Tuning a nanobody against a Shewanella secretion chaperone

A tryptophan sits among tyrosine, methionine and isoleucine side chains on the helices of a type III secretion system chaperone from Shewanella. This greasy patch, bordered by charged residues and a loop, was the site for a nanobody. All structures and binding effects described here were computed, and none was measured.

Target: MYNVKQIDMMFSELGALIDAESIIRFDDHHWKIVFVEGQVVDIIHTLDSHKLTLESAMSPRMPIKLEAFYTMLLEYNYCWRDTGGIRIAIHNDNIIQLFDLFTQDLNVNVLVDVLKRFVERLSVWRTILNEFY

Starting nanobody: QVQLVESGGGLVQAGGSLRLSCAASGSISRTLLAGWYRQAPGKQRELVATITSGGITIYADSVKGRFTISRDNAKNTVYLQMNSLKPEDTAVYYCRHIILNRGRFVAYWGQGTQVTVSS

Predicted starting complex, target first:
């Protein structure tokens, strides 16, 4: 299991491995990555659950065709075998992409791979969302 | 990889009908969303109709009651039945499949098929 020091070291290595405009450390449990292409990912370390949670808001505004869009989100989340564990939630009128990464067997290369997939998935969702306005 | 094959476009008189087809082939686990978009000269691409894997449909207001989207899951094919066609429906029609396949989530677009409605 990774402690706070090991997680901090991993984030210090991360900047050389990804196209980040910035990596901001808020405290021992929360980092924010701003990618050069504009994507923003929050990463939250939950010690009790031994995981990092990746979180990103899909868009600053909600689509108009909500019933069809929400139904599609639920269908997507049901397909856990194919999503790779990247899921979508709604909180305070925001559509949020989420992923949990357990700290057992974690290293910086795993985090880089997960971040790449997370950002790619977010980009597809944003394309879909923009067409529902 | 996935390939989309569109068919059914062409020239038709106002009031006529056309049926567009878009077949997806290749390594496909699930089509989450399939739809038809169109782009007329000088205009932005717009959603015409969409259908989810569960059969929920959405139509643009301009085509409601005239167009019907459907899908054949066994053939990985989406259809657009276009009835009571108007000159305003003249555009290039693009199909799009959003495919989820073992950790990949990718939007595939067709090359487009021309629909021309003469008055």
């Amino acid at each position: 299991m990774y402690n706070v020091k090991q997680i901090d070291m991993m984030f210090s290595e991360l900047g050389a491995l990804i196209d980040a405009e910035s990596i901001i450390r808020f405290d021992d449990h929360h980092w924010k990555i701003v990618f050069v292409e504009g994507q923003v990912v929050d990463i939250i370390h939950t010690l009790d659950s031994h995981k990092l949670t990746l979180e990103s808001a899909m868009s600053p505004r909600m689509p108009i065709k909500l019933e069809a869009f929400y139904t599609m989100l639920l269908e997507y989340n049901y397909c856990w075998r194919d999503t790779g564990g990247i899921r979508i939630a709604i909180h305070n009128d925001n559509i949020i992409q989420l992923f949990d990464l357990f700290t057992q067997d974690l290293n910086v290369n795993v985090l880089v791979d997960v971040l790449k997939r997370f950002v790619e998935r977010l980009s597809v969702w944003r394309t879909i969302l923009n067409e529902f306005y | 990889q996935v390939q989309l094959v569109e068919s059914g476009g062409g020239l038709v008189q106002a009031g006529g009908s056309l049926r567009l087809s878009c077949a997806a082939s290749g390594s496909i686990s699930r089509t989450l969303l399939a739809g038809w978009y169109r782009q007329a000269p000088g205009k932005q691409r717009e959603l015409v109709a969409t259908i989810t894997s569960g059969g929920i449909t959405i139509y643009a207001d301009s085509v409601k009651g005239r167009f019907t989207i459907s899908r054949d899951n066994a053939k990985n094919t989406v259809y657009l039945q276009m009835n009571s066609l108007k000159p305003e429906d003249t555009a290039v029609y693009y199909c799009r499949h959003i495919i989820l396949n073992r950790g990949r989530f990718v939007a595939y677009w067709g090359q487009g098929t021309q629909v021309t409605v003469s008055s």

Numbering runs sequentially along each chain, without an antibody scheme. Every change was made in the nanobody, and each round was built on and compared with the best design so far.

Round 1 put isoleucine in place of Thr52 in CDR2, which was predicted to be damaging. Threonine had only grazed target Met72 and Glu75. Isoleucine rested against Ala68 and Met72, but the binder's Ile58 lost target Lys65, perhaps offsetting that gain.

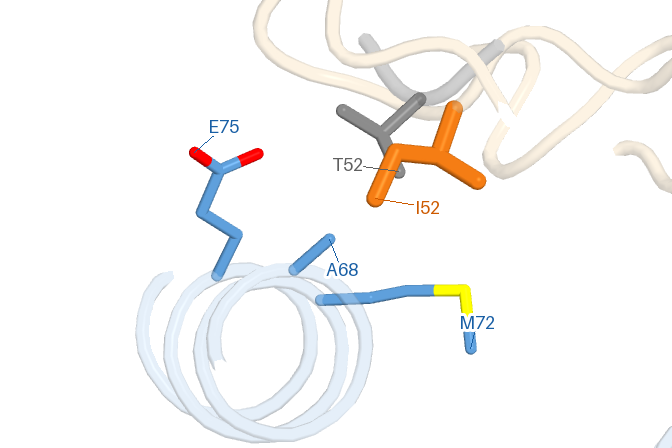
Isoleucine in place of Thr52 near target Ala68, Met72 and Glu75, with the old side chain gray, the new one orange and target residues blue. Throughout, dashed lines are the polar contacts of just the one model drawn; the description keeps to bonds found in a majority of the models.

With valine in place of Arg30, lysine in place of Arg96, arginine in place of Asn101 and isoleucine in place of Phe105, the modelled interaction got weaker in round 2. Lys96 kept the salt bridge to target Glu131, and position 101 stayed peripheral. The smaller Val30 loosened from target Cys79 and Ile105 missed target Ile128, so thinner packing may have contributed.

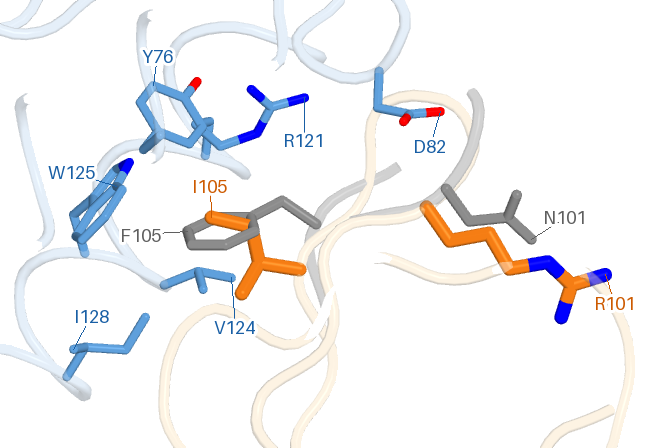
Isoleucine at 105 and arginine at 101, with target Tyr76, Asp82, Arg121 and Trp125.

Round 3 tried lysine in place of Arg30 and asparagine in place of Arg96, a pair predicted to be damaging. Lys30 still met target Cys79, but neutral Asn96 in CDR3 could not form the salt bridge to target Glu131. The pose shifted and framework Tyr37 also let go of that glutamate, suggesting that the charge pair helped position the nanobody.

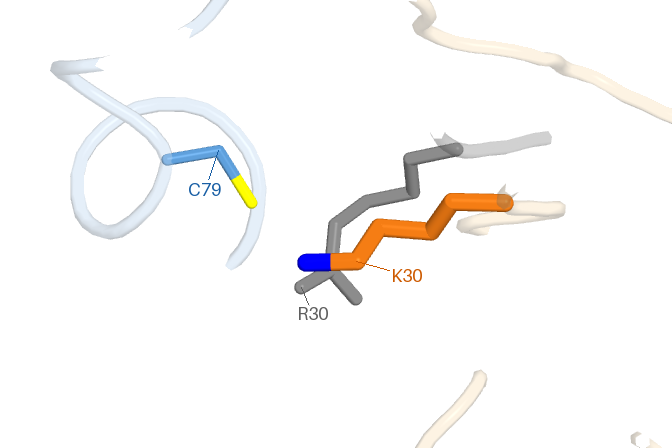
Lysine in place of Arg30 beside target Cys79.

Round 4 combined histidine in place of Arg30, alanine in place of Ser53, phenylalanine in place of Gly103 and leucine in place of Phe105. The modelled interaction got stronger. His30 in CDR1 kept target Cys79 and added a hydrogen bond to Asp82. Phe103 in CDR3 retained glycine's backbone hydrogen bonds to target Asp82 and Arg121 while laying a ring against Asp82 and Gly84. Ala53 gave up a hydrogen bond to target Glu75, and Leu105 lost Tyr76 but kept its other neighbors. No change could be credited alone, and all four were carried forward.

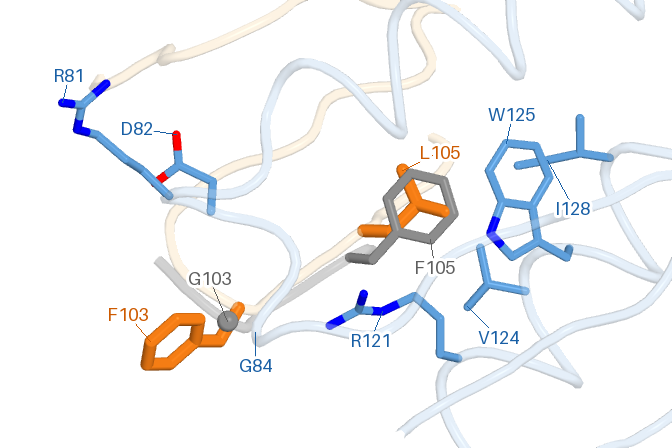
Leucine at 105 and phenylalanine at 103, with target Asp82, Gly84, Val124 and Trp125.

Asparagine in place of Leu100, in round 5, was predicted to be tolerated. This CDR3 position traded packing against target Tyr76 and Cys79 for a hydrogen bond to Arg121, apparently an even exchange. Leucine stayed.

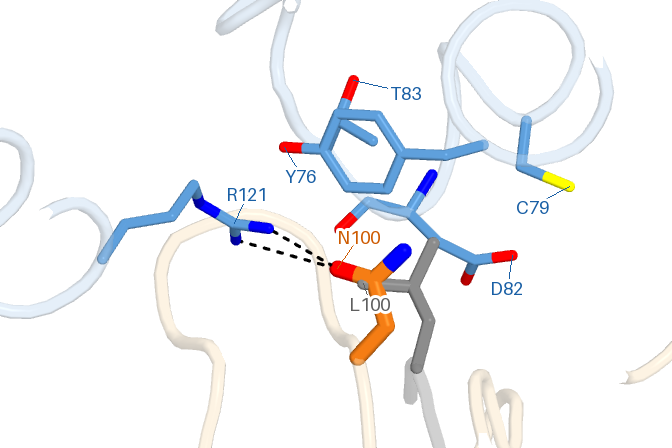
Asparagine in place of Leu100 among target Tyr76, Cys79, Asp82 and Arg121.

Round 6 brought isoleucine in place of Thr52, alanine in place of Ile98, and glycine in place of both Arg102 and Phe103. The modelled interaction held steady, and none was adopted. Ile52 added target Met72, and Ala98 still reached Ile128. Gly103 lost the ring's packing but kept the backbone hydrogen bonds, which need no side chain.

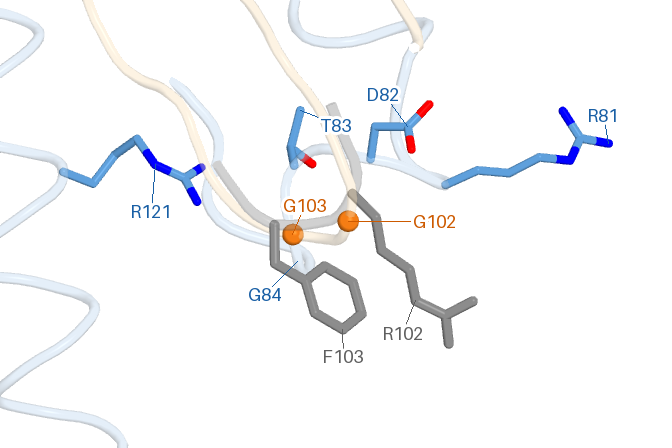
Glycines at 103 and 102 near target Arg81, Asp82, Gly84 and Arg121.

Isoleucine in place of Thr52 and glycine in place of Phe103 were predicted to be tolerated in round 7, and were not kept. Again Ile52 gained target Met72 while position 103 lost its packing. By comparison with round 6, the changes at 98 and 102 had made little joint difference there.

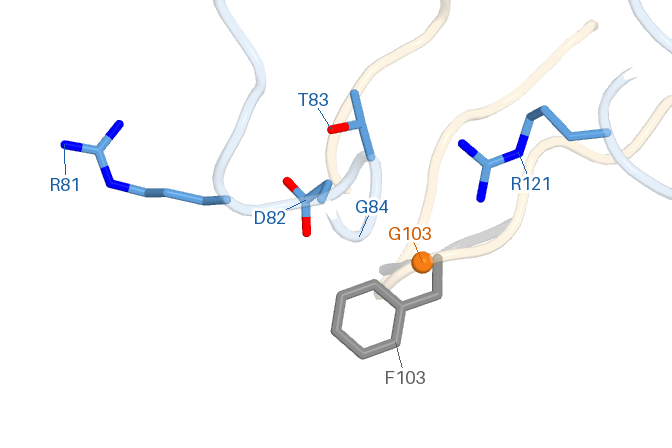
Glycine in place of Phe103 near target Asp82, Gly84 and Arg121.

In round 8, alanine in place of Ile58 and lysine in place of Leu100 were predicted to be severely damaging. No reliable binding arrangement emerged. Ile58 in CDR2 had covered target Lys65, Ala68 and Phe132, and Leu100 had lain against Tyr76. Lost bulk at 58 or a partly buried charge at 100 could have been responsible.

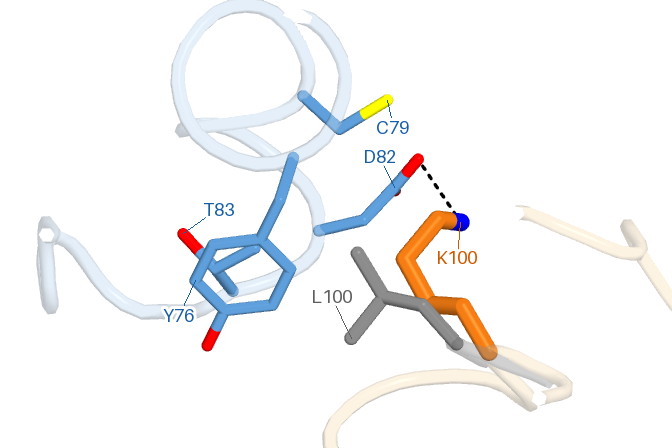
Lysine in place of Leu100 with target Tyr76, Cys79, Asp82 and Thr83.

Round 9 put isoleucine in place of Ala107, which was predicted to be advantageous. Alanine had made no lasting contact from this CDR3 position. Isoleucine reached target Val124 and Thr127, plausibly extending the nonpolar interface, while the binder's Leu47 and Thr50 engaged target Glu131. The change was kept.

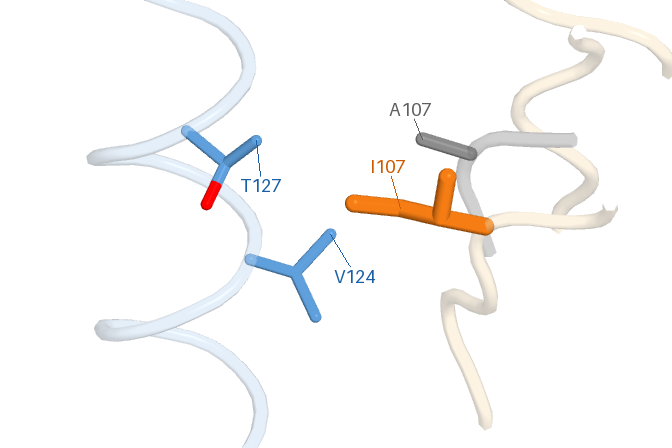
Isoleucine in place of Ala107 beside target Val124 and Thr127.

Arginine in place of Leu100 and serine in place of Phe103 made the modelled interaction much weaker in round 10. Arg100 lost target Tyr76 and Thr83, though it met Cys79, and Ser103 kept only the backbone bonds. Since earlier designs had managed without the ring at 103, suspicion fell on a long, positive side chain at 100, near target Arg121.

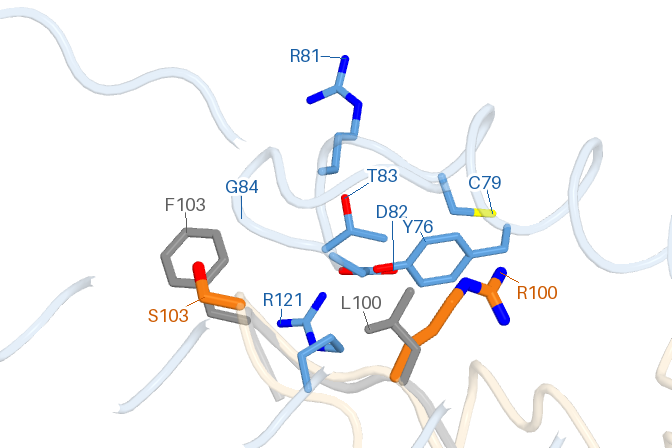
Serine at 103 and arginine at 100, with target Tyr76, Cys79, Asp82 and Arg121.

Round 11 introduced tyrosine in place of Leu32, lysine in place of Leu33, tyrosine in place of Ala53 and alanine in place of Ile98. The set was predicted to be highly damaging, and the complex could not be placed with confidence. The CDR1 leucines had covered target Met72, Tyr76, Trp125 and Phe132. Extra bulk and charge may have disrupted that greasy patch, though no culprit was isolated.

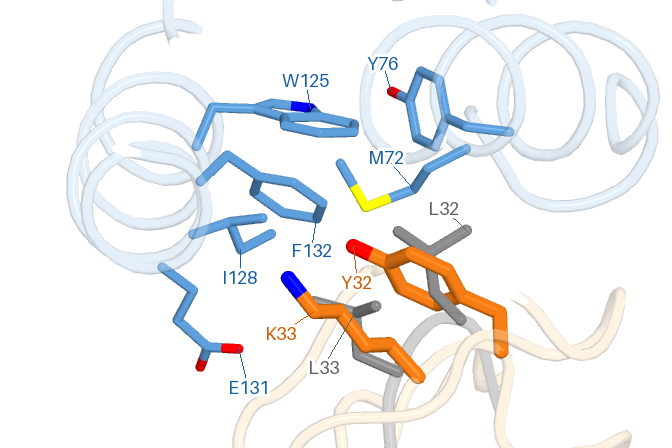
Tyrosine at 32 and lysine at 33, laid onto the earlier pose, with target Met72, Tyr76, Trp125 and Phe132.

For round 12, threonine went in place of both Leu33 and Val106, valine in place of Ile58 and glycine in place of Arg102. The modelled interaction weakened. Thr33 lost target Phe132 and Val58 lost Ala68, whereas position 102 kept its backbone bond and 106 stayed out of contact. The shortened hydrophobic side chains were the likelier cause.

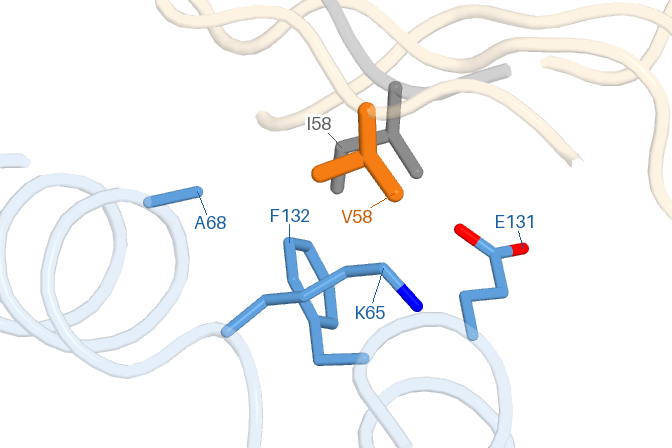
Valine in place of Ile58 near target Lys65, Ala68 and Phe132.

Round 13 paired isoleucine in place of Thr52 with alanine in place of Ile98, and the modelled interaction got stronger. Where threonine had skimmed target Ala68, isoleucine nestled among Ala68, Thr71, Met72 and Phe132. Ala98 still touched target Ile128. Both were kept. Given rounds 1, 6 and 7, the value of Ile52 seemed to depend on the surrounding sequence.

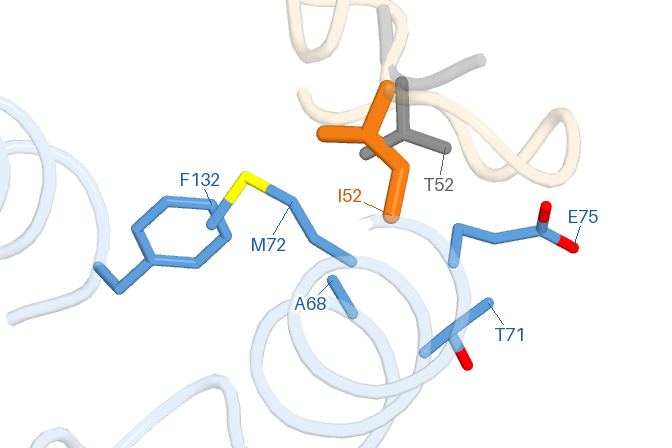
Isoleucine in place of Thr52 among target Ala68, Thr71, Met72 and Phe132.

Threonine in place of Ser29 left the modelled interaction essentially unchanged in round 14. Either residue merely brushed target Asp82 from CDR1, and serine stayed.

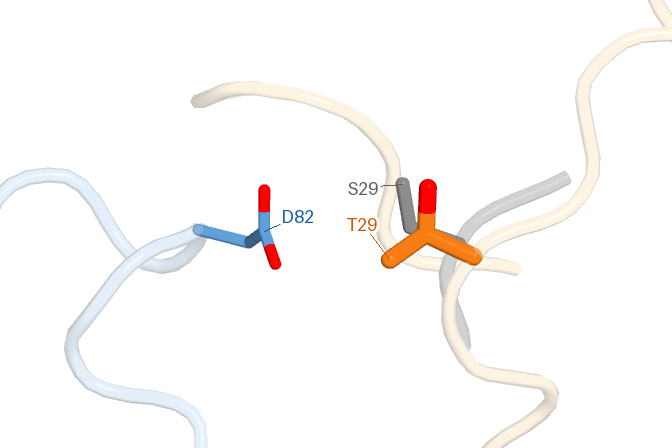
Threonine in place of Ser29 near target Asp82.

Round 15 tested phenylalanine in place of His30, which was predicted to be tolerated. The new ring lay against target Glu75 and Cys79, perhaps compensating for the lost hydrogen bond to Asp82. Histidine was retained.

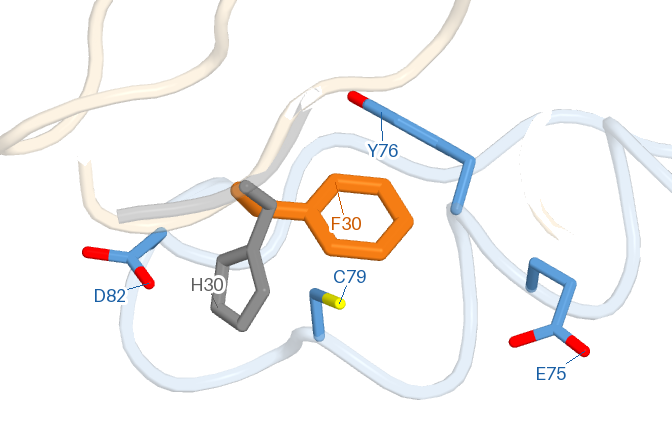
Phenylalanine in place of His30 with target Glu75, Cys79 and Asp82.

With aspartate in place of Leu32 and serine in place of Asn101, round 16 gave a far weaker modelled interaction. Position 101 remained marginal, but Asp32 abandoned target Tyr76 and Trp125, and the binder's His30 lost target Asp82. A carboxylate is costly to strip of water, which probably made it a poor partner for those rings.

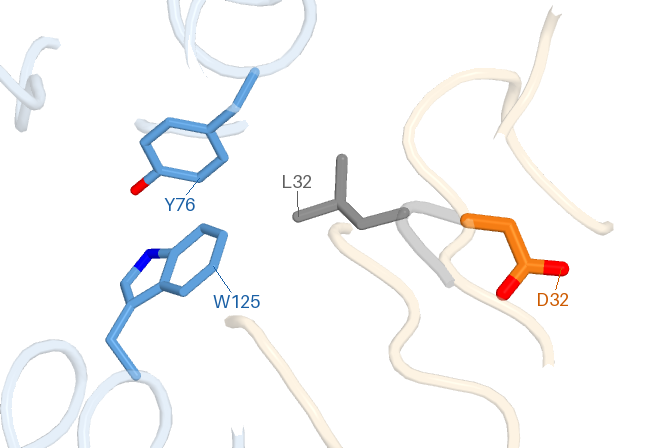
Aspartate in place of Leu32 with target Tyr76 and Trp125.

Leucine in place of Ile107 was predicted to be tolerated in round 17. It kept target Thr127 and exchanged Val124 for Ile128, suggesting room for either hydrophobic shape. Isoleucine stayed.

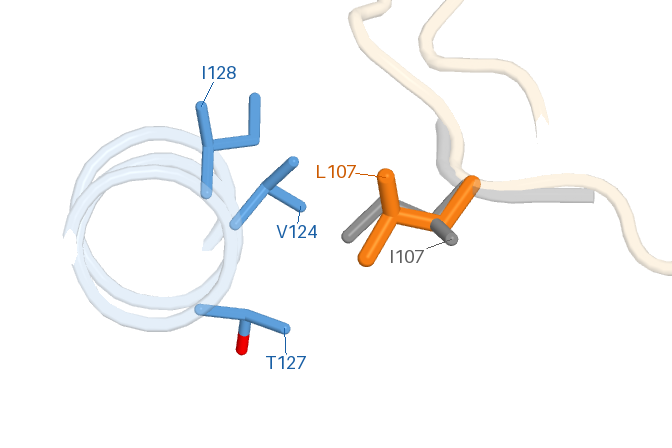
Leucine in place of Ile107 beside target Val124, Thr127 and Ile128.

In round 18, leucine in place of Gly54 made no clear difference to the modelled interaction and was not adopted. It leaned on target Thr71, which glycine had hardly reached, but the binder's Ile52 lost target Thr71 and Phe132, possibly cancelling the gain.

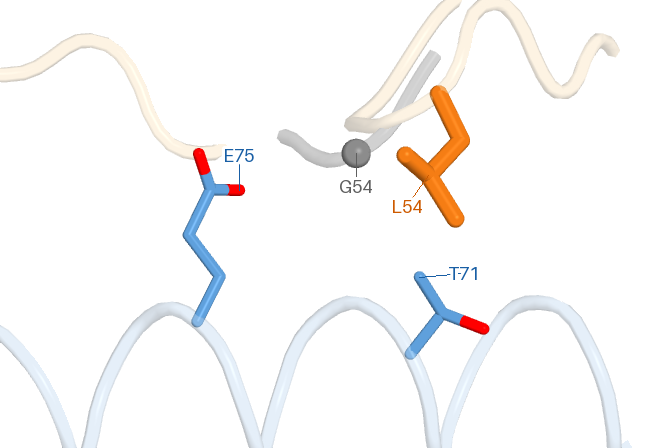
Leucine in place of Gly54 near target Thr71 and Glu75.

The best design overall came from round 13, with a confidently modelled interface and a far better predicted interaction than the start. It carried His30, Ile52, Ala53, Ala98, Phe103, Leu105 and Ile107.

Final nanobody: QVQLVESGGGLVQAGGSLRLSCAASGSISHTLLAGWYRQAPGKQRELVATIIAGGITIYADSVKGRFTISRDNAKNTVYLQMNSLKPEDTAVYYCRHAILNRFRLVIYWGQGTQVTVSS

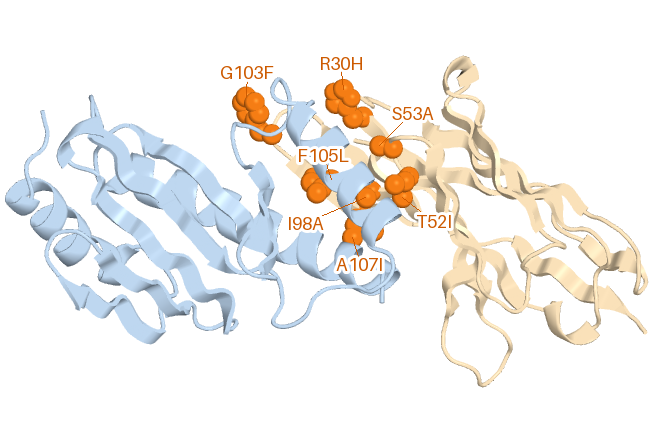
The final complex, with the target pale blue, the binder pale orange and side chains that differ from the start as orange spheres.

The predictions favored a hydrophobic center with polar anchors. On the binder, that meant leucines at 32, 33 and 105 over target Met72, Tyr76, Trp125 and Ile128, isoleucine at 58 and, in a suitable background, at 52 by target Ala68 and Phe132, and isoleucine or leucine at 107 by target Thr127. Target Glu131 was best met by a positive residue at 96, supported by Tyr37 and Thr50, while target Asp82 and Arg121 took backbone hydrogen bonds from position 103. Histidine or phenylalanine suited 30, and leucine or asparagine suited 100. The things to avoid, each seen only alongside other changes, were charge at 32, 33 or 100, tyrosine at 32, shorter side chains at 33 or 58, and loss of the charge at 96.